Nanobody variants against the Vibrio tapetis sulphur carrier protein

The target is the sulphur carrier protein from Vibrio tapetis.

Target sequence: MSIEIVINGKPVALTGVLLVEEMLEKLELSSSGCALAINGDIIPRGQWRDVSVNQGDEISLFQAIAGG

Starting nanobody, numbered sequentially along the chain: QVQLVESGGGLVQTGGSLRLSCAASGRTDSIKYMGWFRQAPGKEREFVSSITWDGVFMFYANSVKGRFTISRDNAKNTVYLQMNSLKAEDTAVYYCAAARRILFFDDDPDEYNYWGQGTQVTVSS

A model of the two together, with the target as the first chain:
């Protein structure tokens, strides 16, 4: 079973049900200082372990690197 | 050292289908990311699709979404590109590529560590 989402404007298919935290870990992004929105709603880092990635989600990832 | 060998290219009519294969050999335990690029004569090499080594994430260029499907056979270190509803603009040499890190934000060919020799896909009406 796979779902189809969009990340930063790029079409993405993924298998299985993933929490936001799991998605970022598998993409090797969880330590990068990223900020994240789903469907226009900012998801605080403390909620990443509780929010699922769902069919049709539009995800925006931001590199929130200070001074950069 | 990693070797990538593409196969499955050929001549097909508009609306037809082809399935490309890319077999990886050598030190394949270092591979984290595999993908397909294509290059038409006189054009820059462009990203088509990619897949993480665990098979969980599959990325697509907007121009191929809904028509192409990437998949991977973990046991064989082989990546497949199923190409359906082919159009004349899909005509190109298709290259398999592999990287030692996940390249989520970067469609830059220079970020890939290994490349195949290419397989020609020609779509005629």
């Amino acid at each position: 079973m796979s779902i189809e989402i969009v990340i930063n404007g790029k079409p993405v298919a993924l298998t299985g049900v993933l929490l936001v935290e799991e998605m970022l870990e598998k993409l090797e992004l969880s330590s990068s200082g990223c900020a994240l929105a789903i469907n226009g709603d900012i998801i605080p880092r403390g909620q990443w372990r509780d929010v699922s990635v769902n069919q049709g989600d539009e995800i925006s990832l931001f590199q929130a690197i200070a001074g950069g | 050292q990693v070797q990538l060998v593409e196969s499955g290219g050929g001549l097909v009519q508009t609306g037809g289908s082809l399935r490309l294969s890319c077999a990886a050999s050598g030190r394949t335990d270092s591979i984290k990311y595999m993908g397909w690029f294509r290059q038409a004569p006189g054009k820059e090499r462009e990203f088509v699709s990619s897949i993480t080594w665990d098979g969980v994430f599959m990325f697509y260029a907007n121009s191929v979404k809904g028509r192409f499907t990437i998949s991977r056979d973990n046991a064989k270190n082989t990546v497949y590109l199923q190409m359906n509803s082919l159009k004349a603009e899909d005509t190109a040499v298709y290259y398999c590529a592999a990287a030692r890190r996940i390249l989520f934000f970067d469609d830059d060919p220079d970020e890939y560590n290994y490349w195949g020799q290419g397989t020609q896909v020609t779509v005629s009406s």

All structures and changes in binding described here are computed predictions, and none has been confirmed by measurement.

With F57Y, M58L, F105L and D107E in place, the nanobody is expected to bind far more weakly than the starting design. In CDR2, F57 originally rests on target L14, L18, M23, K26 and L27, while M58 pairs its backbone with target A13. In CDR3, F105 and D107 only graze the target. The mutant has no reliable pose. A hydroxyl at 57 may suit that mostly hydrophobic patch poorly, but no swap is tested alone.

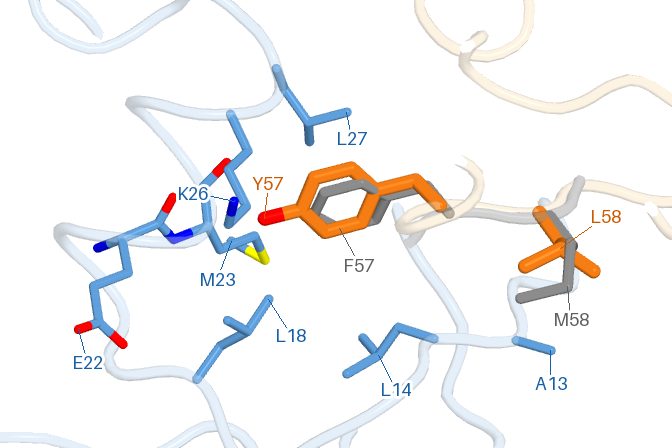
F57Y and M58L laid onto the earlier pose near target A13, L14, M23 and L27, with old side chains gray, new ones orange and target residues blue. These views use one predicted model apiece and draw its polar contacts as dashes; the discussion ignores those that don't recur across predictions.

For F57I alone, predicted binding improves on the starting design. I57 keeps target L14, K26 and L27 but gives up L18 and M23. Its neighbours gain contacts: V56 with target L18, M58 with T15 and F59 with L27. A smaller hydrophobic side chain seems to let the surrounding loop settle closer. This mutant becomes the current lead.

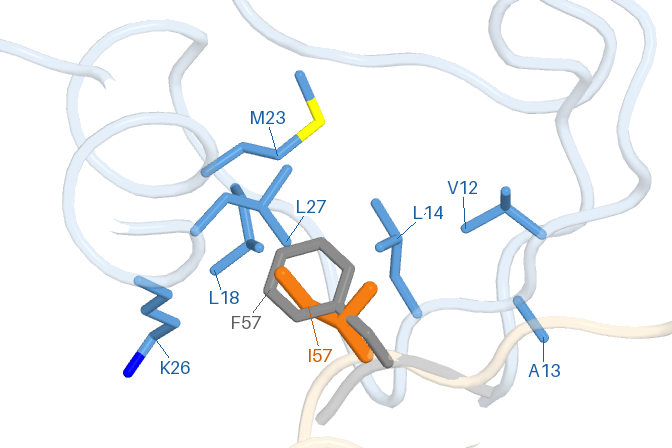
F57I beside target L14, L18, M23, K26 and L27.

The predicted effect of D54L on binding is strongly negative relative to the current lead. D54, in CDR2, forms a salt bridge with K26 on a target helix. Leucine is similar in size but uncharged, and the mutant cannot be placed with confidence. The charge pair probably helps anchor the loop, so the lead keeps D54.

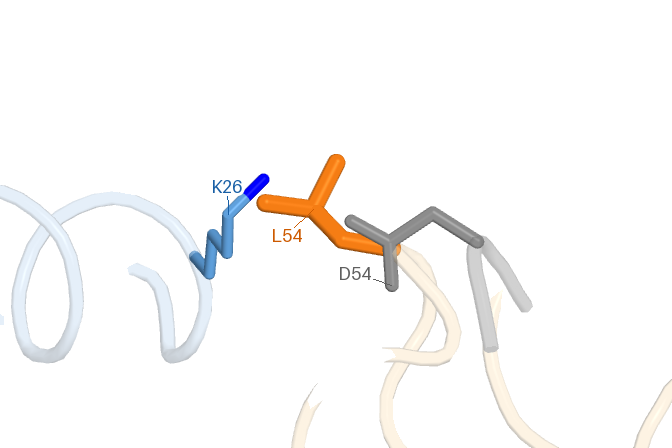
D54L laid onto the earlier pose beside target K26.

The interface made with T52R, M58L, F59Y and F105M is likely far worse than the current lead's. In the lead, T52 has no lasting contact, M58 lies along target A13 to T15, F59 covers target V12 and L27, and F105 sits on target L29, L61 and Q63. No dependable pose emerges. An arginine near target K26 or a hydroxyl on a nonpolar patch could be responsible, but the swaps cannot be separated.

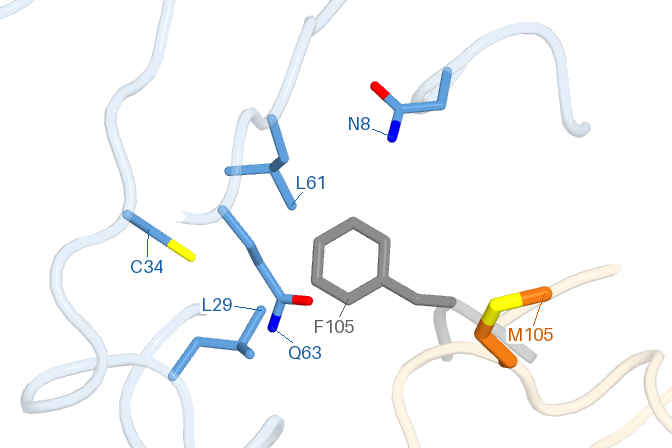
F105M laid onto the earlier pose near target L29, L61 and Q63.

Once K32R, I102V, F104I and D108S are introduced, binding is expected to increase over the current lead. R32, in CDR1, trades a salt bridge with target E28 for a glancing contact. V102 stays on target L27 and E28 and adds a backbone hydrogen bond to E28. I104 keeps target L27 but leaves I7 and L61, and position 108 remains off the interface. Meanwhile I57 reaches target M23, F59 reaches I7 and framework Y60 leans on P11. Smaller CDR3 side chains may allow a closer fit, though the credit belongs to the set. All four swaps join F57I in the current lead.

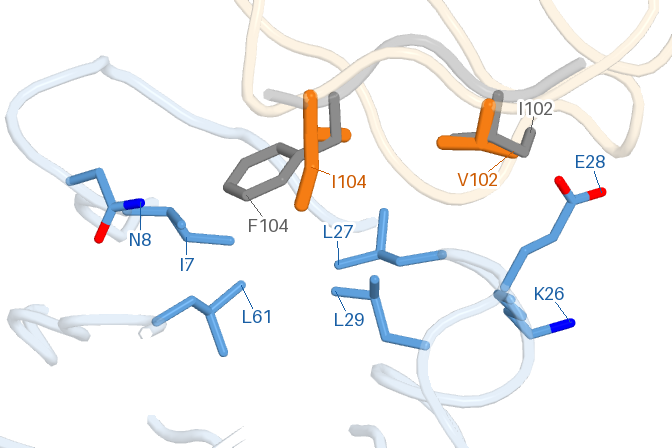
F104I and I102V near target I7, L27, E28 and L61.

For D54P, I57L, R101D and D107P, predicted binding deteriorates sharply, and no trustworthy pose is found. The prolines remove the lead's salt bridges from D54 to target K26 and from D107 to target K10, and they restrict the backbone. R101D puts an acid near target E28, while I57L reshapes a well-packed side chain. Given the D54L result, losing D54 may be explanation enough.

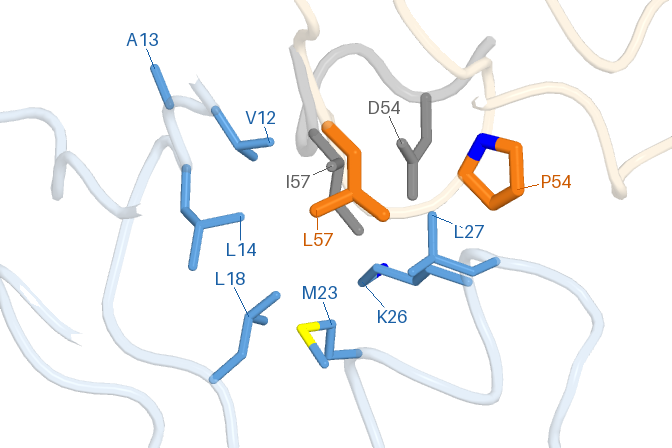
I57L and D54P laid onto the earlier pose near target L14, M23, K26 and L27.

The effect of V56D on binding is predicted to be about neutral. V56 pairs its backbone with target T15 and lies against L18 and K26. D56 keeps the backbone bond and adds a further hydrogen bond to T15 and a salt bridge with K26. It loses L18, however, and I57 slips off target M23. The polar gains may simply offset the lost packing, and the current lead stays.

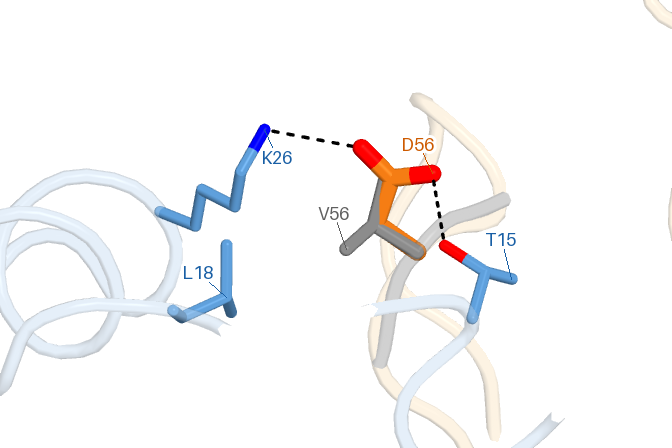
V56D with target T15, L18 and K26.

With R100K, the interface is likely about as good as the current lead's. Neither arginine nor lysine at this CDR3 position holds a contact with the target. The swap keeps the positive charge and changes little else, and it is not carried forward.

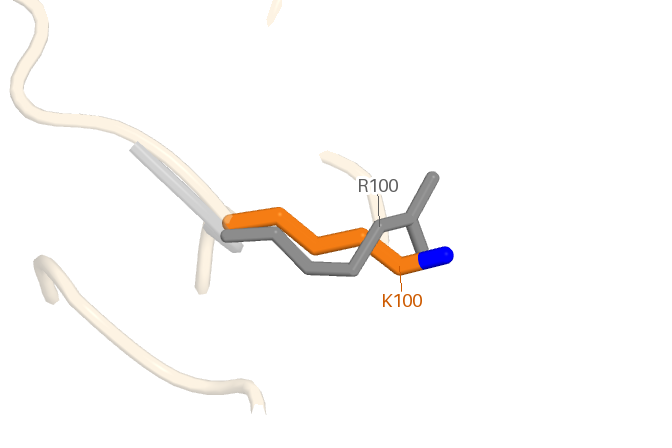
R100K, with no target residue close enough to draw.

When R32W, F59L, V102P and I104L are combined, binding is expected to fall far below the current lead. W32 gains packing on target E28, and L104 still meets L27. However, L59 keeps only target K10, where F59 also spans I7, V12 and L27. P102, which has no amide hydrogen, loses the backbone bond to E28, and F105 leaves target Q63. The losses at 59 and 102 are plausible causes, though neither is isolated.

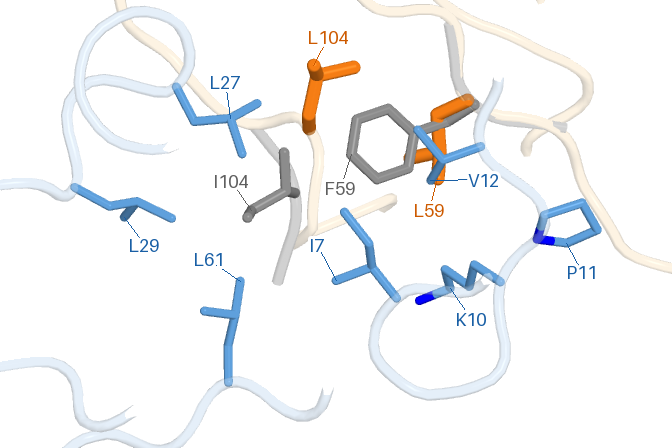
F59L and I104L near target I7, K10, V12 and L27.

For W53S, predicted binding remains roughly unchanged. Neither side chain at this CDR2 position touches the target consistently, so the large ring appears dispensable. Nearby, I57 loses target M23, M58 loses T15 and F59 loses K10, with little apparent cost. The current lead keeps W53.

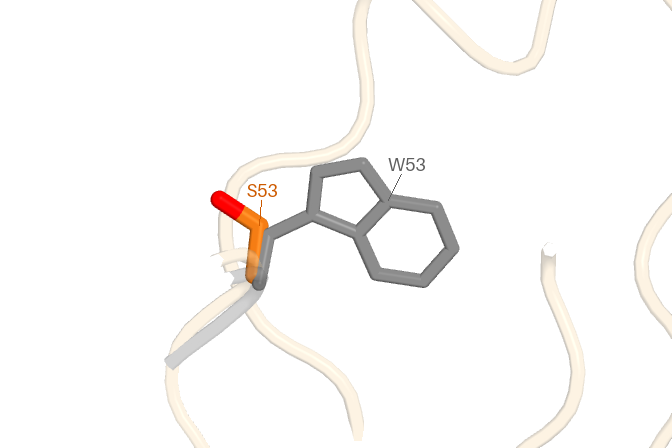
W53S, with no target residue within drawing range.

Together, G55H, V56N, I104V and F105D have a strongly negative predicted effect on binding. In the lead, G55 brushes target T15, V56 pairs with that residue, I104 rests on target L27, and F105 covers target L29, L61 and Q63. The mutant's position on the target is uncertain. An aspartate against leucines is a likely liability, as is the loss of a loop glycine, but each one's share is unknown.

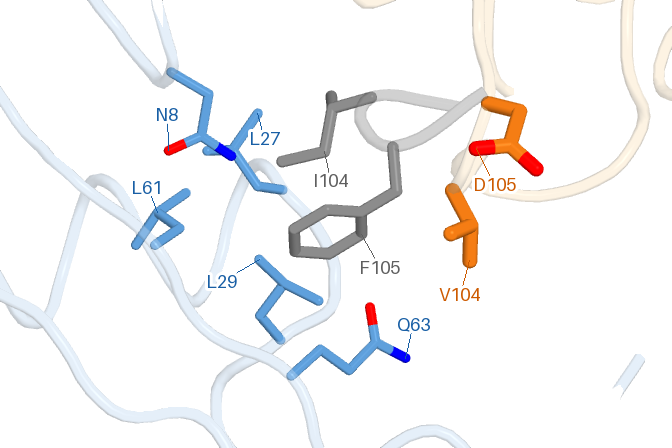
I104V and F105D laid onto the earlier pose near target L27, L29, L61 and Q63.

D106P gives an interface that is likely worse than the current lead's. Position 106 has no regular target contact before or after, yet I57 loses target M23 and F59 loses I7 and K10. Proline may constrain CDR3 between F105 and D107, which both touch the target, and so shift how the nanobody sits. The contacts alone do not establish this.

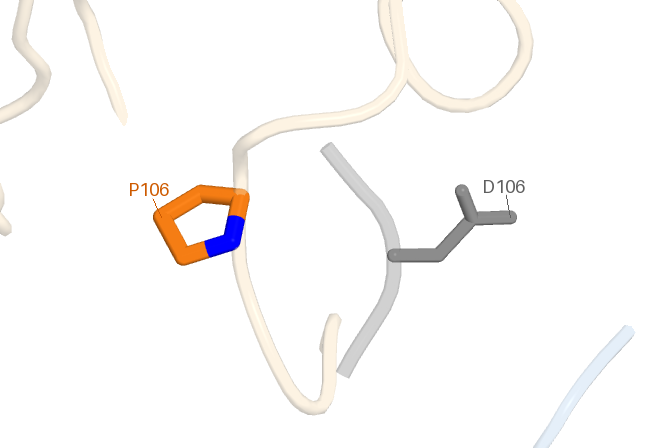
D106P with the old binder laid onto the new pose and no target residue near enough to draw.

With M58S, binding is expected to stay about level with the current lead. S58 gives up methionine's packing on target A13, L14 and T15 but keeps the backbone hydrogen bond to A13. This suggests that the position works mainly through its main chain, pairing with the edge of a target strand. The lead retains M58.

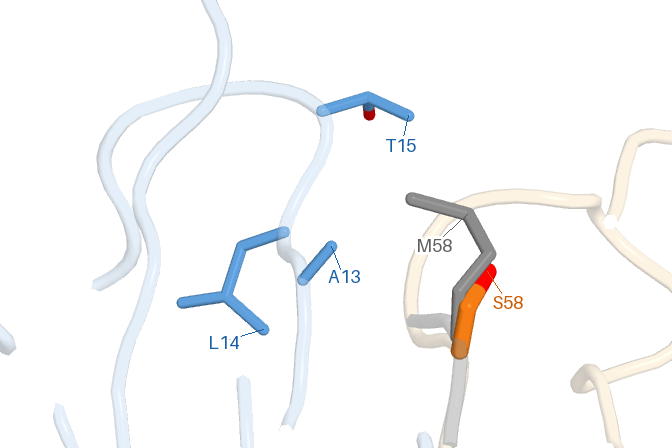
M58S alongside target A13, L14 and T15.

For V102H, predicted binding worsens relative to the current lead. H102 still lies on target L27 and E28, and a different hydrogen bond to E28 replaces the backbone one. Y33 in CDR1 gains target L27, but F59 loses I7 and Y60 loses its packing on P11. The larger, more polar ring may tilt the nanobody away from the target's strands.

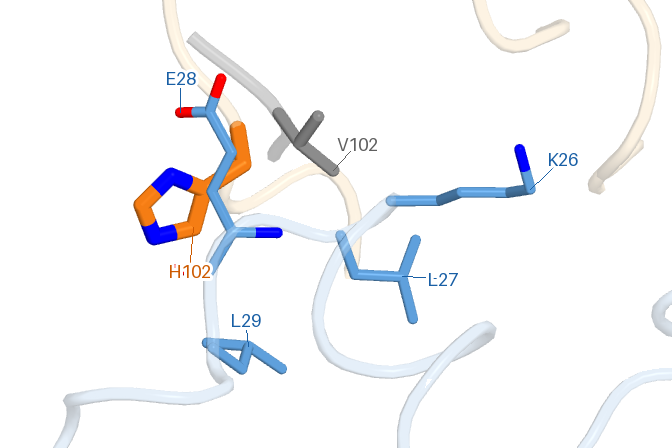
V102H near target K26, L27, E28 and L29.

The computed effect of G55N on binding is negative. Both glycine and asparagine only skim target T15, so the change shows up further along CDR2: I57 loses target L18 and M23, and M58 loses L14. Glycine allows backbone angles that other residues adopt less readily, and it probably helps this turn position the residues that follow. G55 stays.

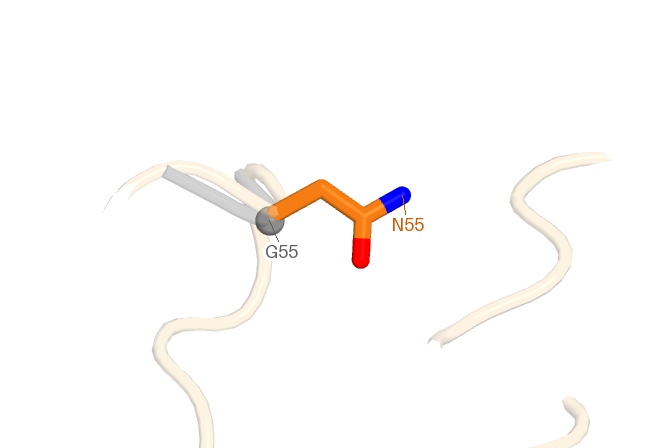
G55N, with no target residue close enough to show.

The interface formed with R32K, Y33A, I104F and F105Y is likely worse than the current lead's. K32 restores the salt bridge with target E28, F104 spreads over target I7, L27, L29 and L61, and position 33 stays out of contact. Against that, Y105 keeps only L61, I57 loses target M23, F59 loses I7, and V102 loses its backbone bond to E28. The ring at 104 may take surface from F59 and position 105, although the other swaps could also contribute.

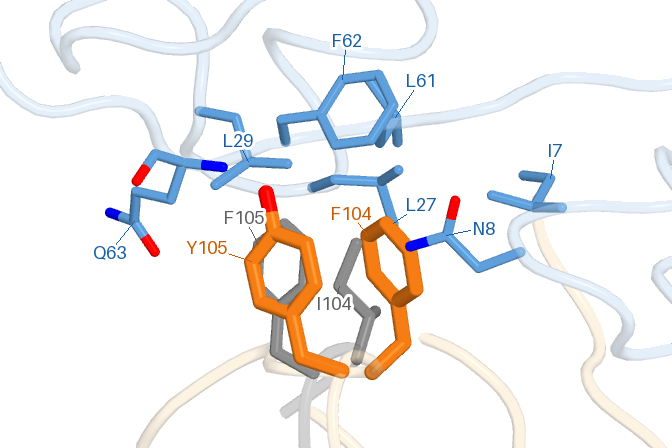
F105Y and I104F near target I7, L27, L29, L61 and Q63.

Once D54E, V56D, F105K and D107A are made, binding is expected to drop far below the current lead. E54 keeps the charge but loses the salt bridge to target K26, which D56 now engages. K105 leaves target L29 and L61 and only grazes K10 and Q63, while A107 cannot pair with K10. I57 also loses target L18 and M23, and M58 loses L14. Since V56D alone is about neutral, the cost probably comes from the other swaps or from their combination with it.

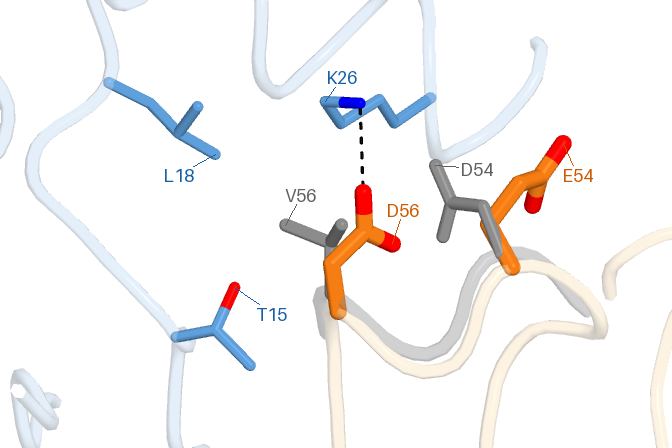
V56D and D54E near target T15, L18 and K26.

For T52M, M58L, V102R and I104W, predicted binding declines from the current lead. M52 now rests on target K26, L58 keeps the backbone bond to A13 but leaves L14, and G55 gains a backbone bond to T15. W104 covers target I7, N8, L27, L29 and L61, but R102 loses its hold on L27 and E28, despite the latter's opposite charge. F59 loses target I7 and K10, and I57 loses M23. Bulk in CDR3 again seems to displace other contacts, though no swap is isolated.

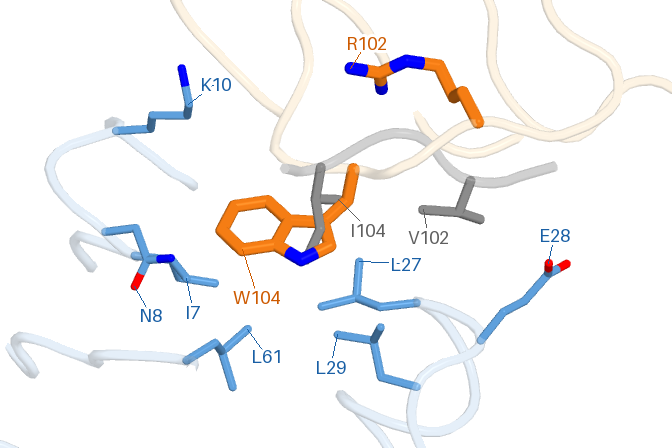
I104W and V102R near target I7, L27, E28, L29 and L61.

The best design overall carries K32R, F57I, I102V, F104I and D108S. It is predicted to bind far better than the starting nanobody, and its interface is modelled with confidence.

Final sequence: QVQLVESGGGLVQTGGSLRLSCAASGRTDSIRYMGWFRQAPGKEREFVSSITWDGVIMFYANSVKGRFTISRDNAKNTVYLQMNSLKAEDTAVYYCAAARRVLIFDDSPDEYNYWGQGTQVTVSS

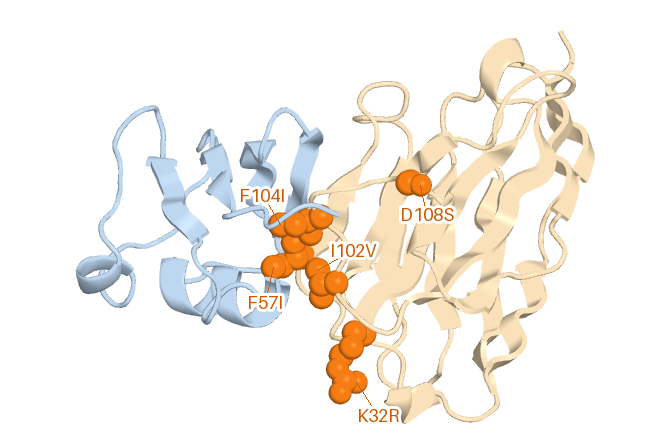
The final complex, with the target pale blue, the nanobody pale orange and the side chains that differ from the start as orange spheres.

The predictions favor a binder that runs its backbone along the target's strand edge, with binder positions 56, 58 and 60 bonding to target T15, A13 and P11. Framework N62 and K65 add support around target G9 and P11. The side chains at 56 and 58 have some freedom, since aspartate and serine, respectively, are tolerated.

On the hydrophobic surface around target L27, the models prefer isoleucine to phenylalanine at binder position 57 and valine to histidine at 102. The best design also has a compact I104, with F59 over target I7 and V12 and F105 over L29 and L61. Those choices are less certain because they are only tested in groups. The target's lysines are met by aspartates: D54 at K26, supported by a single swap, and D107 at K10, supported only by combinations.

The predictions argue against removing the charge at binder position 54, replacing G55 with asparagine or putting proline at 106. More tentatively, they disfavor charged residues at 105 and large rings at 104, where extra contacts come with losses for the neighbouring residues.